Tuning a nanobody against the sporulation protein YabP

The target is YabP, a sporulation protein from an Oscillospiraceae bacterium.

Target sequence: MDGGVFMQNNSIAAPQNIVMENRKNLRVSGVKDIDSFTETRIVLSTIMGELVIRGEDLHVTALDAETGDFSMTGNISSCVYSRKSVMDGPIKKLFR

The site is mostly beta strand. It takes in the target's Lys32 to Asp35, Phe37, Val60 to Asp64 and Ser71, along with the loop residues Ala65 and Glu66, so it mixes hydrophobic side chains with acidic ones.

The binder is a nanobody (VHH), starting from this sequence: EVQLVESGGGLVQAGGSLRLSCVASGITISIVTMAWYRQPPGNERDWVATIIYRRINYADSVKGRFTVSRDNAKNTLYLQMNSLEPEDTATYYCWDALNDIWGQGTLVTVSS

The predicted pose of the binder on its target:
């Protein structure tokens, strides 16, 4: 019986989750890189596309580049995927 | 439980150097925003430097003299302090921005 082995040996990327608490704390999974960060805007490159976070007093508190787990604090006004999706990534753009 | 333990402080002549260490447990120092602060005697805590993601930012008063680095294998954050001046006399603290945890501090005294 081999069902348990498939569950733990799977290298499929984890689903992306975004958890916002009280508009003050944000945790995002599947983050590949922080493209830019200021006190009013943070731009993340993620497995599901570019994620733009806007607000005031924004601070990055952690990024685990191996697991893709990102954390930040601040007064968050929006958290929006840009018009680009995972399907519209760099390779997709090359094929217009 | 997160703990930060600073060490390496002491008495040093002006122009000298010291390296401070901050040994962390309960967090992985390479993924967490960390900072150094200092509190001069009788004064408020002043920001010294922050390491955030792949960036290190320094206070103007220490640029070119202080360097932040880390050793991920030892889970240790360092502050290399060169060209020390009497105005650098303070208790130095490391700070874990994710959990808002401070170490106990290590005293640096720079004599003229």

Numbering runs sequentially along each chain, not by an antibody scheme. Every mutation is in the nanobody, and each variant is built on and compared with the baseline, the best design so far. All structures, and all verdicts on whether binding rises, falls or holds, are computed rather than measured.

1. Q: Is T33V worth synthesizing if my goal is tighter predicted binding? A: No, it is predicted to bind far worse. In the baseline, Thr33 in CDR1 lies against the target's Thr61, pairs with it backbone to backbone, and hydrogen-bonds to the main chain of Val60 and Thr61. Valine keeps the shape but trades the hydroxyl for a methyl. The variant has no reliable docked structure, so it is unclear whether the missing hydroxyl is the cause.

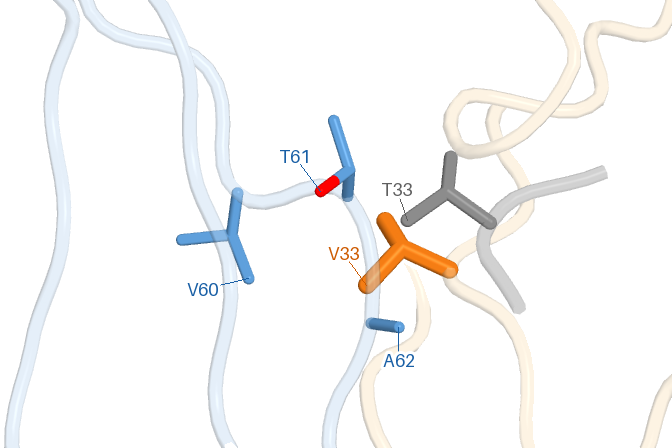
T33V beside the target's Val60, Thr61 and Ala62, with the old side chain gray, the new one orange and target residues blue. Throughout, dashed lines are the polar contacts of just the one model drawn; the text goes by what most predictions agree on, which may be fewer bonds.

2. Q: Can I order L98I without worrying about losing predicted binding? A: No, a large drop is expected. Leu98 in CDR3 rests on the target's Thr61 and Ala62, and with isoleucine the complex cannot be modelled with confidence. The two side chains are equally large and similarly greasy, so shape probably matters here: isoleucine branches closer to the backbone.

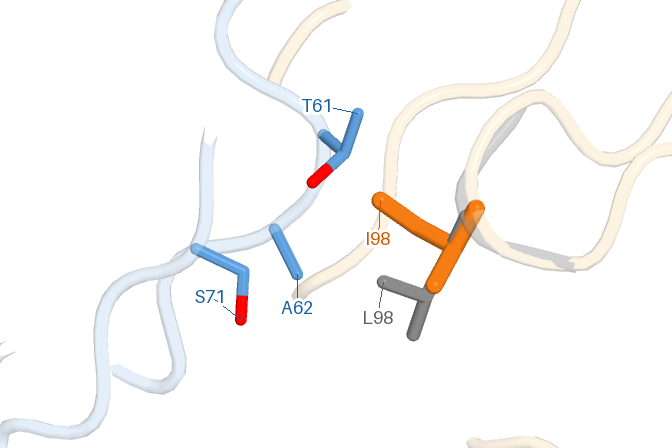
L98I laid onto the earlier design's pose, near the target's Thr61, Ala62 and Ser71.

3. Q: Which is predicted to bind more strongly, I31Y+L98V or the baseline? A: The baseline, by a wide computed margin. Ile31 in CDR1 shares a backbone hydrogen bond with the target's Leu63 and touches both Leu63 and Asp64. Tyrosine adds a bulky ring there, while valine shortens the side chain at 98 that meets the target's Thr61 and Ala62. No convincing binding mode emerges, and either mutation could be responsible.

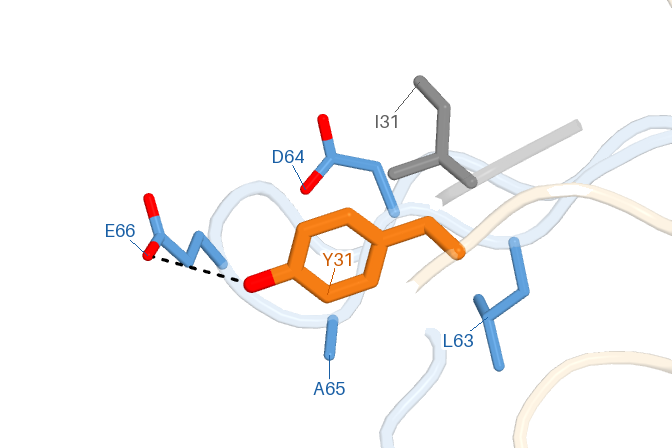
I31Y with the target's Leu63, Asp64, Ala65 and Glu66.

4. Q: Does I31D+T33I improve modelled binding? A: No, it is a large computed regression, with no dependable placement on the target. Aspartate at 31 would bring a negative charge next to the target's Asp64, and isoleucine at 33 has no hydroxyl to offer the backbone of the target's Val60 and Thr61. Charge repulsion is plausible, but the two effects cannot be separated.

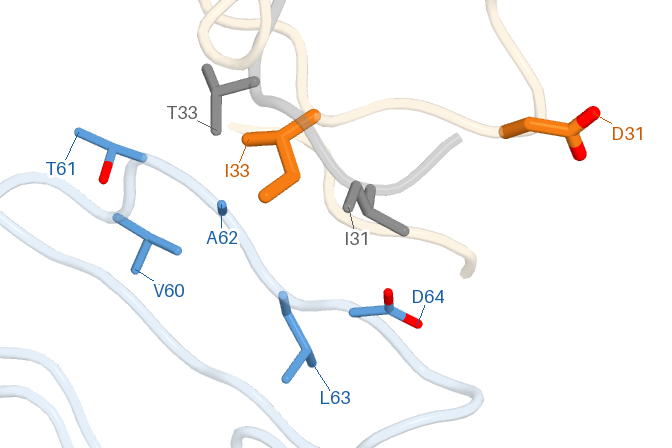
I31D and T33I along the target's Val60 to Asp64.

5. Q: Could you tell me whether Y53R is expected to gain or lose affinity? A: It loses a great deal of predicted affinity. Tyr53 in CDR2 hydrogen-bonds to the target's Asp33 and lies against Asp33, Ile34 and Leu63. Arginine might in principle pair with the aspartate, yet the variant finds no clear pose. The tyrosine ring probably covers this partly hydrophobic patch in a way a flexible, charged chain cannot.

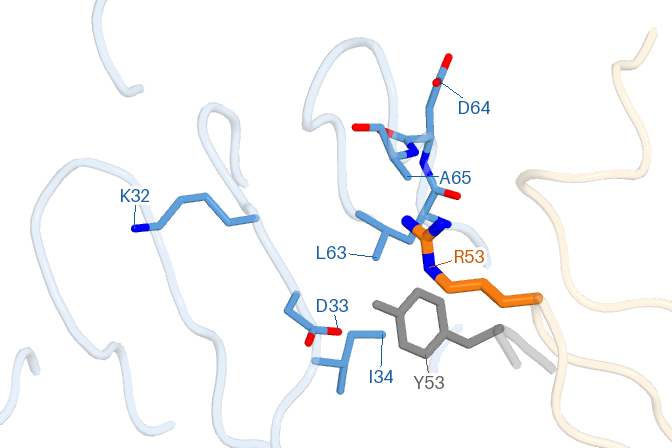
Y53R overlaid on the earlier design's pose, with the target's Lys32 to Ile34 and Leu63 to Ala65.

6. Q: Would Y53K be worth making for tighter computed binding? A: No, it is predicted to bind far worse. Lysine also offers a positive charge to the target's Asp33 while giving up the ring that meets Ile34 and Leu63, and again the docking is uncertain. A nearby acid does not seem to be enough to make this a good position for a basic residue.

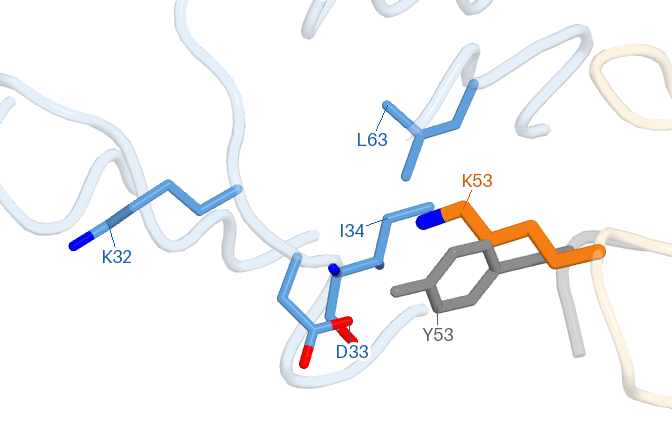
Y53K placed on the earlier design's pose, near the target's Lys32, Asp33, Ile34 and Leu63.

7. Q: Can I order T33L+A97Y and count on keeping the predicted binding? A: No, modelled binding falls sharply. Leucine replaces the threonine that hydrogen-bonds to the target's Val60 and Thr61. In CDR3, Ala97 only grazes the target's Thr61, and tyrosine would need much more room there. With two changes and no trustworthy model of the complex, this variant cannot show which one does the damage.

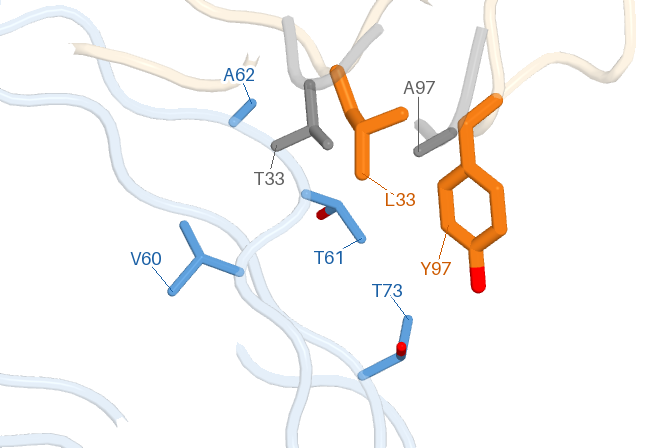
T33L and A97Y with the target's Val60, Thr61, Ala62 and Thr73.

8. Q: How does Y53V+R55G rank against the baseline? A: The baseline is predicted to be much stronger. Both mutations strip material from CDR2. Valine removes the ring that contacts the target's Asp33, Ile34 and Leu63, and glycine removes the Arg55 side chain lying against the target's Phe37. The variant has no well-defined pose, perhaps because of the lost surface, though neither mutation can be singled out.

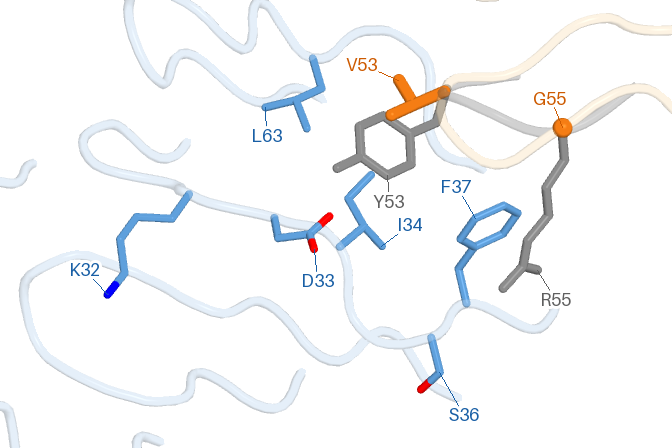
Y53V and R55G superimposed on the earlier design's pose, with target residues including Asp33, Ile34, Phe37 and Leu63.

9. Q: Does T33L+N57Q represent an improvement? A: Yes, predicted binding improves, and this becomes the baseline. Leu33 gives up threonine's side-chain hydrogen bonds but keeps the backbone pairing with the target's Thr61 and nestles against Val60 and Thr61. In CDR2, Asn57 had no consistent contact, whereas the longer Gln57 reaches the target's Phe37. The nanobody's Ile52 also gains contact with the target's Ala62. Better packing probably explains the gain, which belongs to the pair. Evidently a hydroxyl at 33 is not essential.

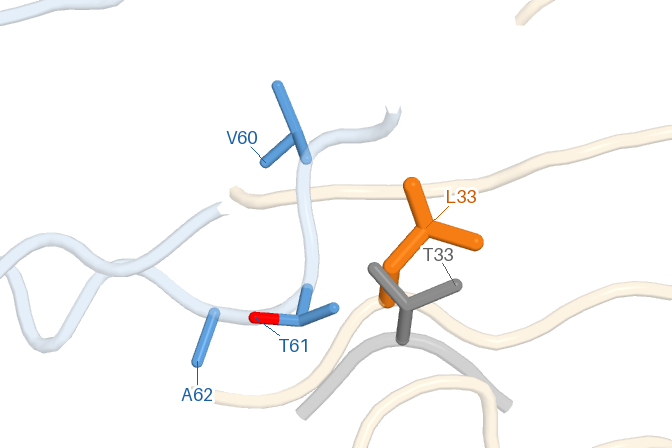
T33L next to the target's Val60, Thr61 and Ala62.

10. Q: Does T28I+D100N gain or lose computed affinity relative to the new baseline? A: It gains predicted affinity, and both mutations are carried forward. Position 28 in CDR1 becomes more hydrophobic, and position 100 in CDR3 sheds a negative charge. Neither makes lasting contact with the target before or after, so the contacts do not explain this result.

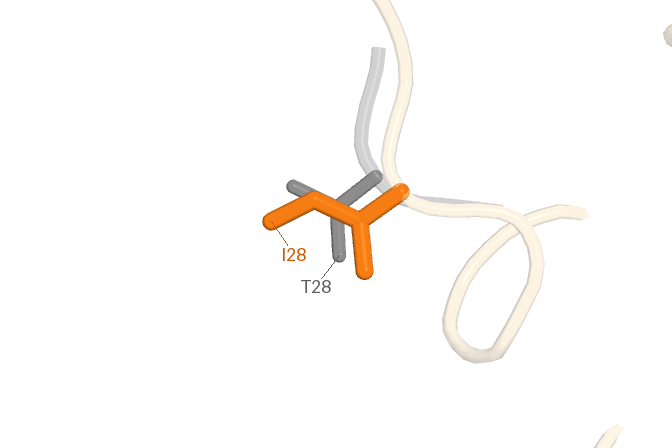
T28I, with no target residue close enough to be drawn.

11. Q: If I want tighter predicted binding, should I synthesize Y53M? A: No, it is expected to bind far worse. In the current baseline, Tyr53 sits against the target's Asp33, Leu63 and Ala65, without its earlier hydrogen bond. Methionine is uncharged and hydrophobic, yet it gives no credible complex. That suggests the position needs the broad, rigid ring more than greasiness alone.

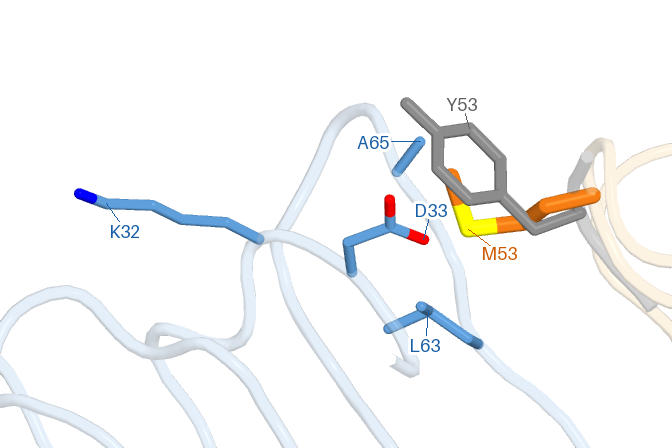
Y53M among the target's Lys32, Asp33, Leu63 and Ala65.

12. Q: Is Y53R safe to order on the current baseline? A: No, a steep loss is predicted here too. Removing the ring from the target's Asp33, Leu63 and Ala65 once more leaves the binding mode unresolved. The same result on two backgrounds strengthens the inference that charge cannot stand in for tyrosine's fit.

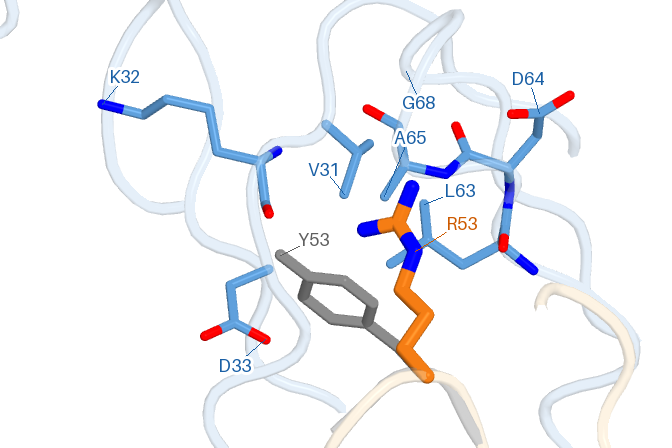
Y53R laid over the earlier design's pose, with target residues including Asp33, Leu63, Asp64 and Ala65.

13. Q: Which is expected to be the stronger binder, I31A or the baseline? A: The baseline is predicted to bind more strongly. Like isoleucine, Ala31 keeps the backbone hydrogen bond to the target's Leu63 and contact with Asp64. The losses come elsewhere: the nanobody's Thr50 leaves the target's Phe37, Arg55 loses a salt bridge to the target's Asp35, and Gln57 loses a hydrogen bond to the Phe37 backbone. The smaller side chain may let the whole nanobody sit differently.

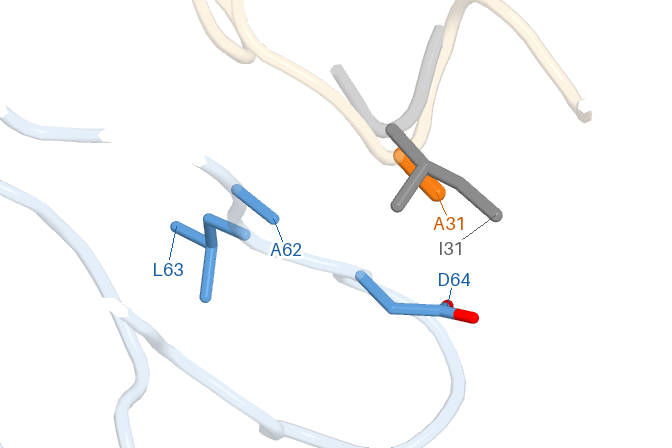
I31A beside the target's Ala62, Leu63 and Asp64.

14. Q: Is V32L+L33M an improvement in predicted binding? A: No, the modelled binding is far worse, and the nanobody cannot be confidently placed. Val32 in CDR1 only brushes the target's Thr61 and Ala62, while Leu33 lies against Val60 and pairs with the Thr61 backbone. Longer side chains at both positions may disturb that close pairing, but the blame cannot be divided.

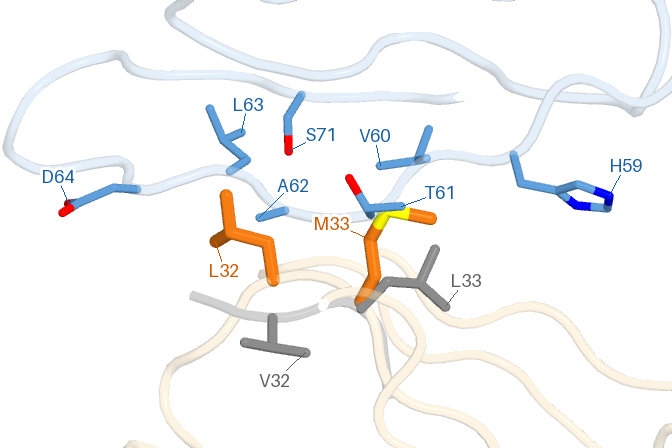
V32L and L33M set onto the earlier design's pose, with the target's His59 to Asp64 and Ser71.

15. Q: Could you say whether I31Q gains or loses modelled affinity? A: It is predicted to lose affinity. Gln31 retains isoleucine's backbone hydrogen bond to the target's Leu63 and its contact with Asp64, so the contacts offer no clear explanation. Possibly the neutral amide gives up hydrophobic surface without earning a new interaction.

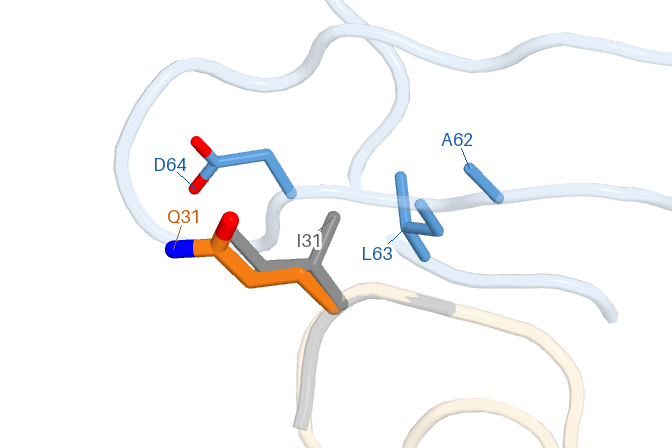
I31Q near the target's Ala62, Leu63 and Asp64.

16. Q: Is I31K worth synthesizing for tighter modelled binding? A: Yes, it is predicted to bind better, and it becomes the baseline. Lys31 preserves the backbone hydrogen bond to the target's Leu63 and the contact with Asp64, then adds a salt bridge to that aspartate. Alanine and glutamine keep the same local contacts yet fare worse than isoleucine, so the charge pairing is the likely source of the gain.

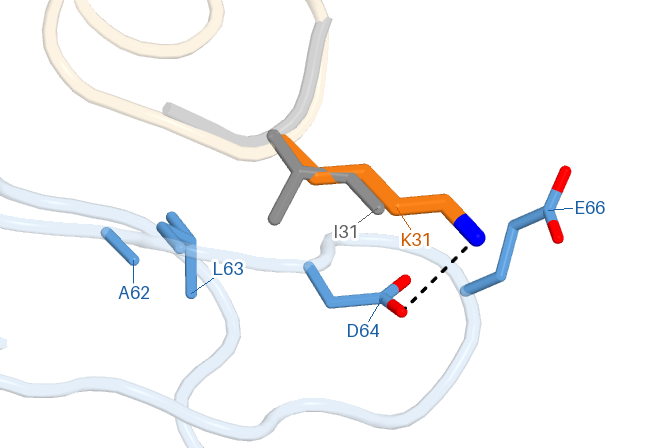
I31K with the target's Ala62, Leu63, Asp64 and Glu66.

17. Q: Can I order A97Y without risking predicted binding? A: No, a large loss is expected. Ala97 makes only glancing contact with the target's Val60 and Thr61, and tyrosine leaves no reliable pose, probably because the ring has too little room. A97Y is damaging alone here, which makes it a likely contributor to the result in variant 7.

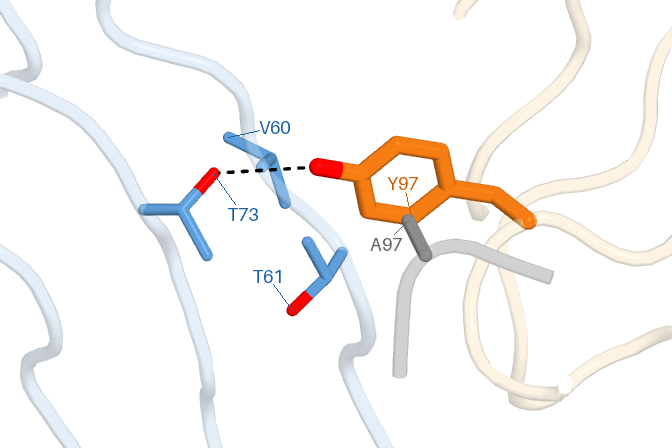
A97Y by the target's Val60, Thr61 and Thr73.

The best design overall is variant 16, which carries T28I+I31K+T33L+N57Q+D100N. It is predicted to bind far better than the starting nanobody, although its modelled interface is only moderately confident.

Final sequence: EVQLVESGGGLVQAGGSLRLSCVASGIIISKVLMAWYRQPPGNERDWVATIIYRRIQYADSVKGRFTVSRDNAKNTLYLQMNSLEPEDTATYYCWDALNNIWGQGTLVTVSS

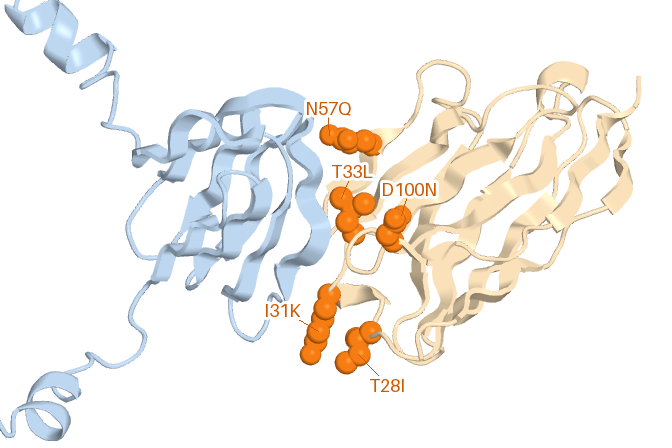
The whole final complex, with the target pale blue, the nanobody pale orange and the side chains that differ from the start as orange spheres.

So what does YabP want from a binder? The predictions favor a CDR1 that pairs backbone to backbone with the target's Thr61 and Leu63. Binder position 31 does best with lysine, which reaches the target's Asp64. Position 33 works as threonine or, alongside Gln57, as leucine against the target's Val60 and Thr61.

In CDR2, the modelled interface combines packing with charge. Hydrophobic Ile52 contacts the target's Ile34, Phe37, Val60, Ala62 and Leu63, and aromatic Tyr53 covers Asp33, Leu63 and Ala65. Arg54 and Arg55 form salt bridges to the target's Asp33, and Arg55 also pairs with Asp35. Gln57 meets the target's Phe37 through both packing and a hydrogen bond to its backbone. In CDR3, the predictions favor leucine at 98, against the target's Thr61 and Ala62, with a small residue at 97.

They argue against replacing Tyr53, even with a positive charge, and against alanine or glutamine at 31, valine at 33, isoleucine at 98 and tyrosine at 97. Even swaps that look conservative can be costly in these models.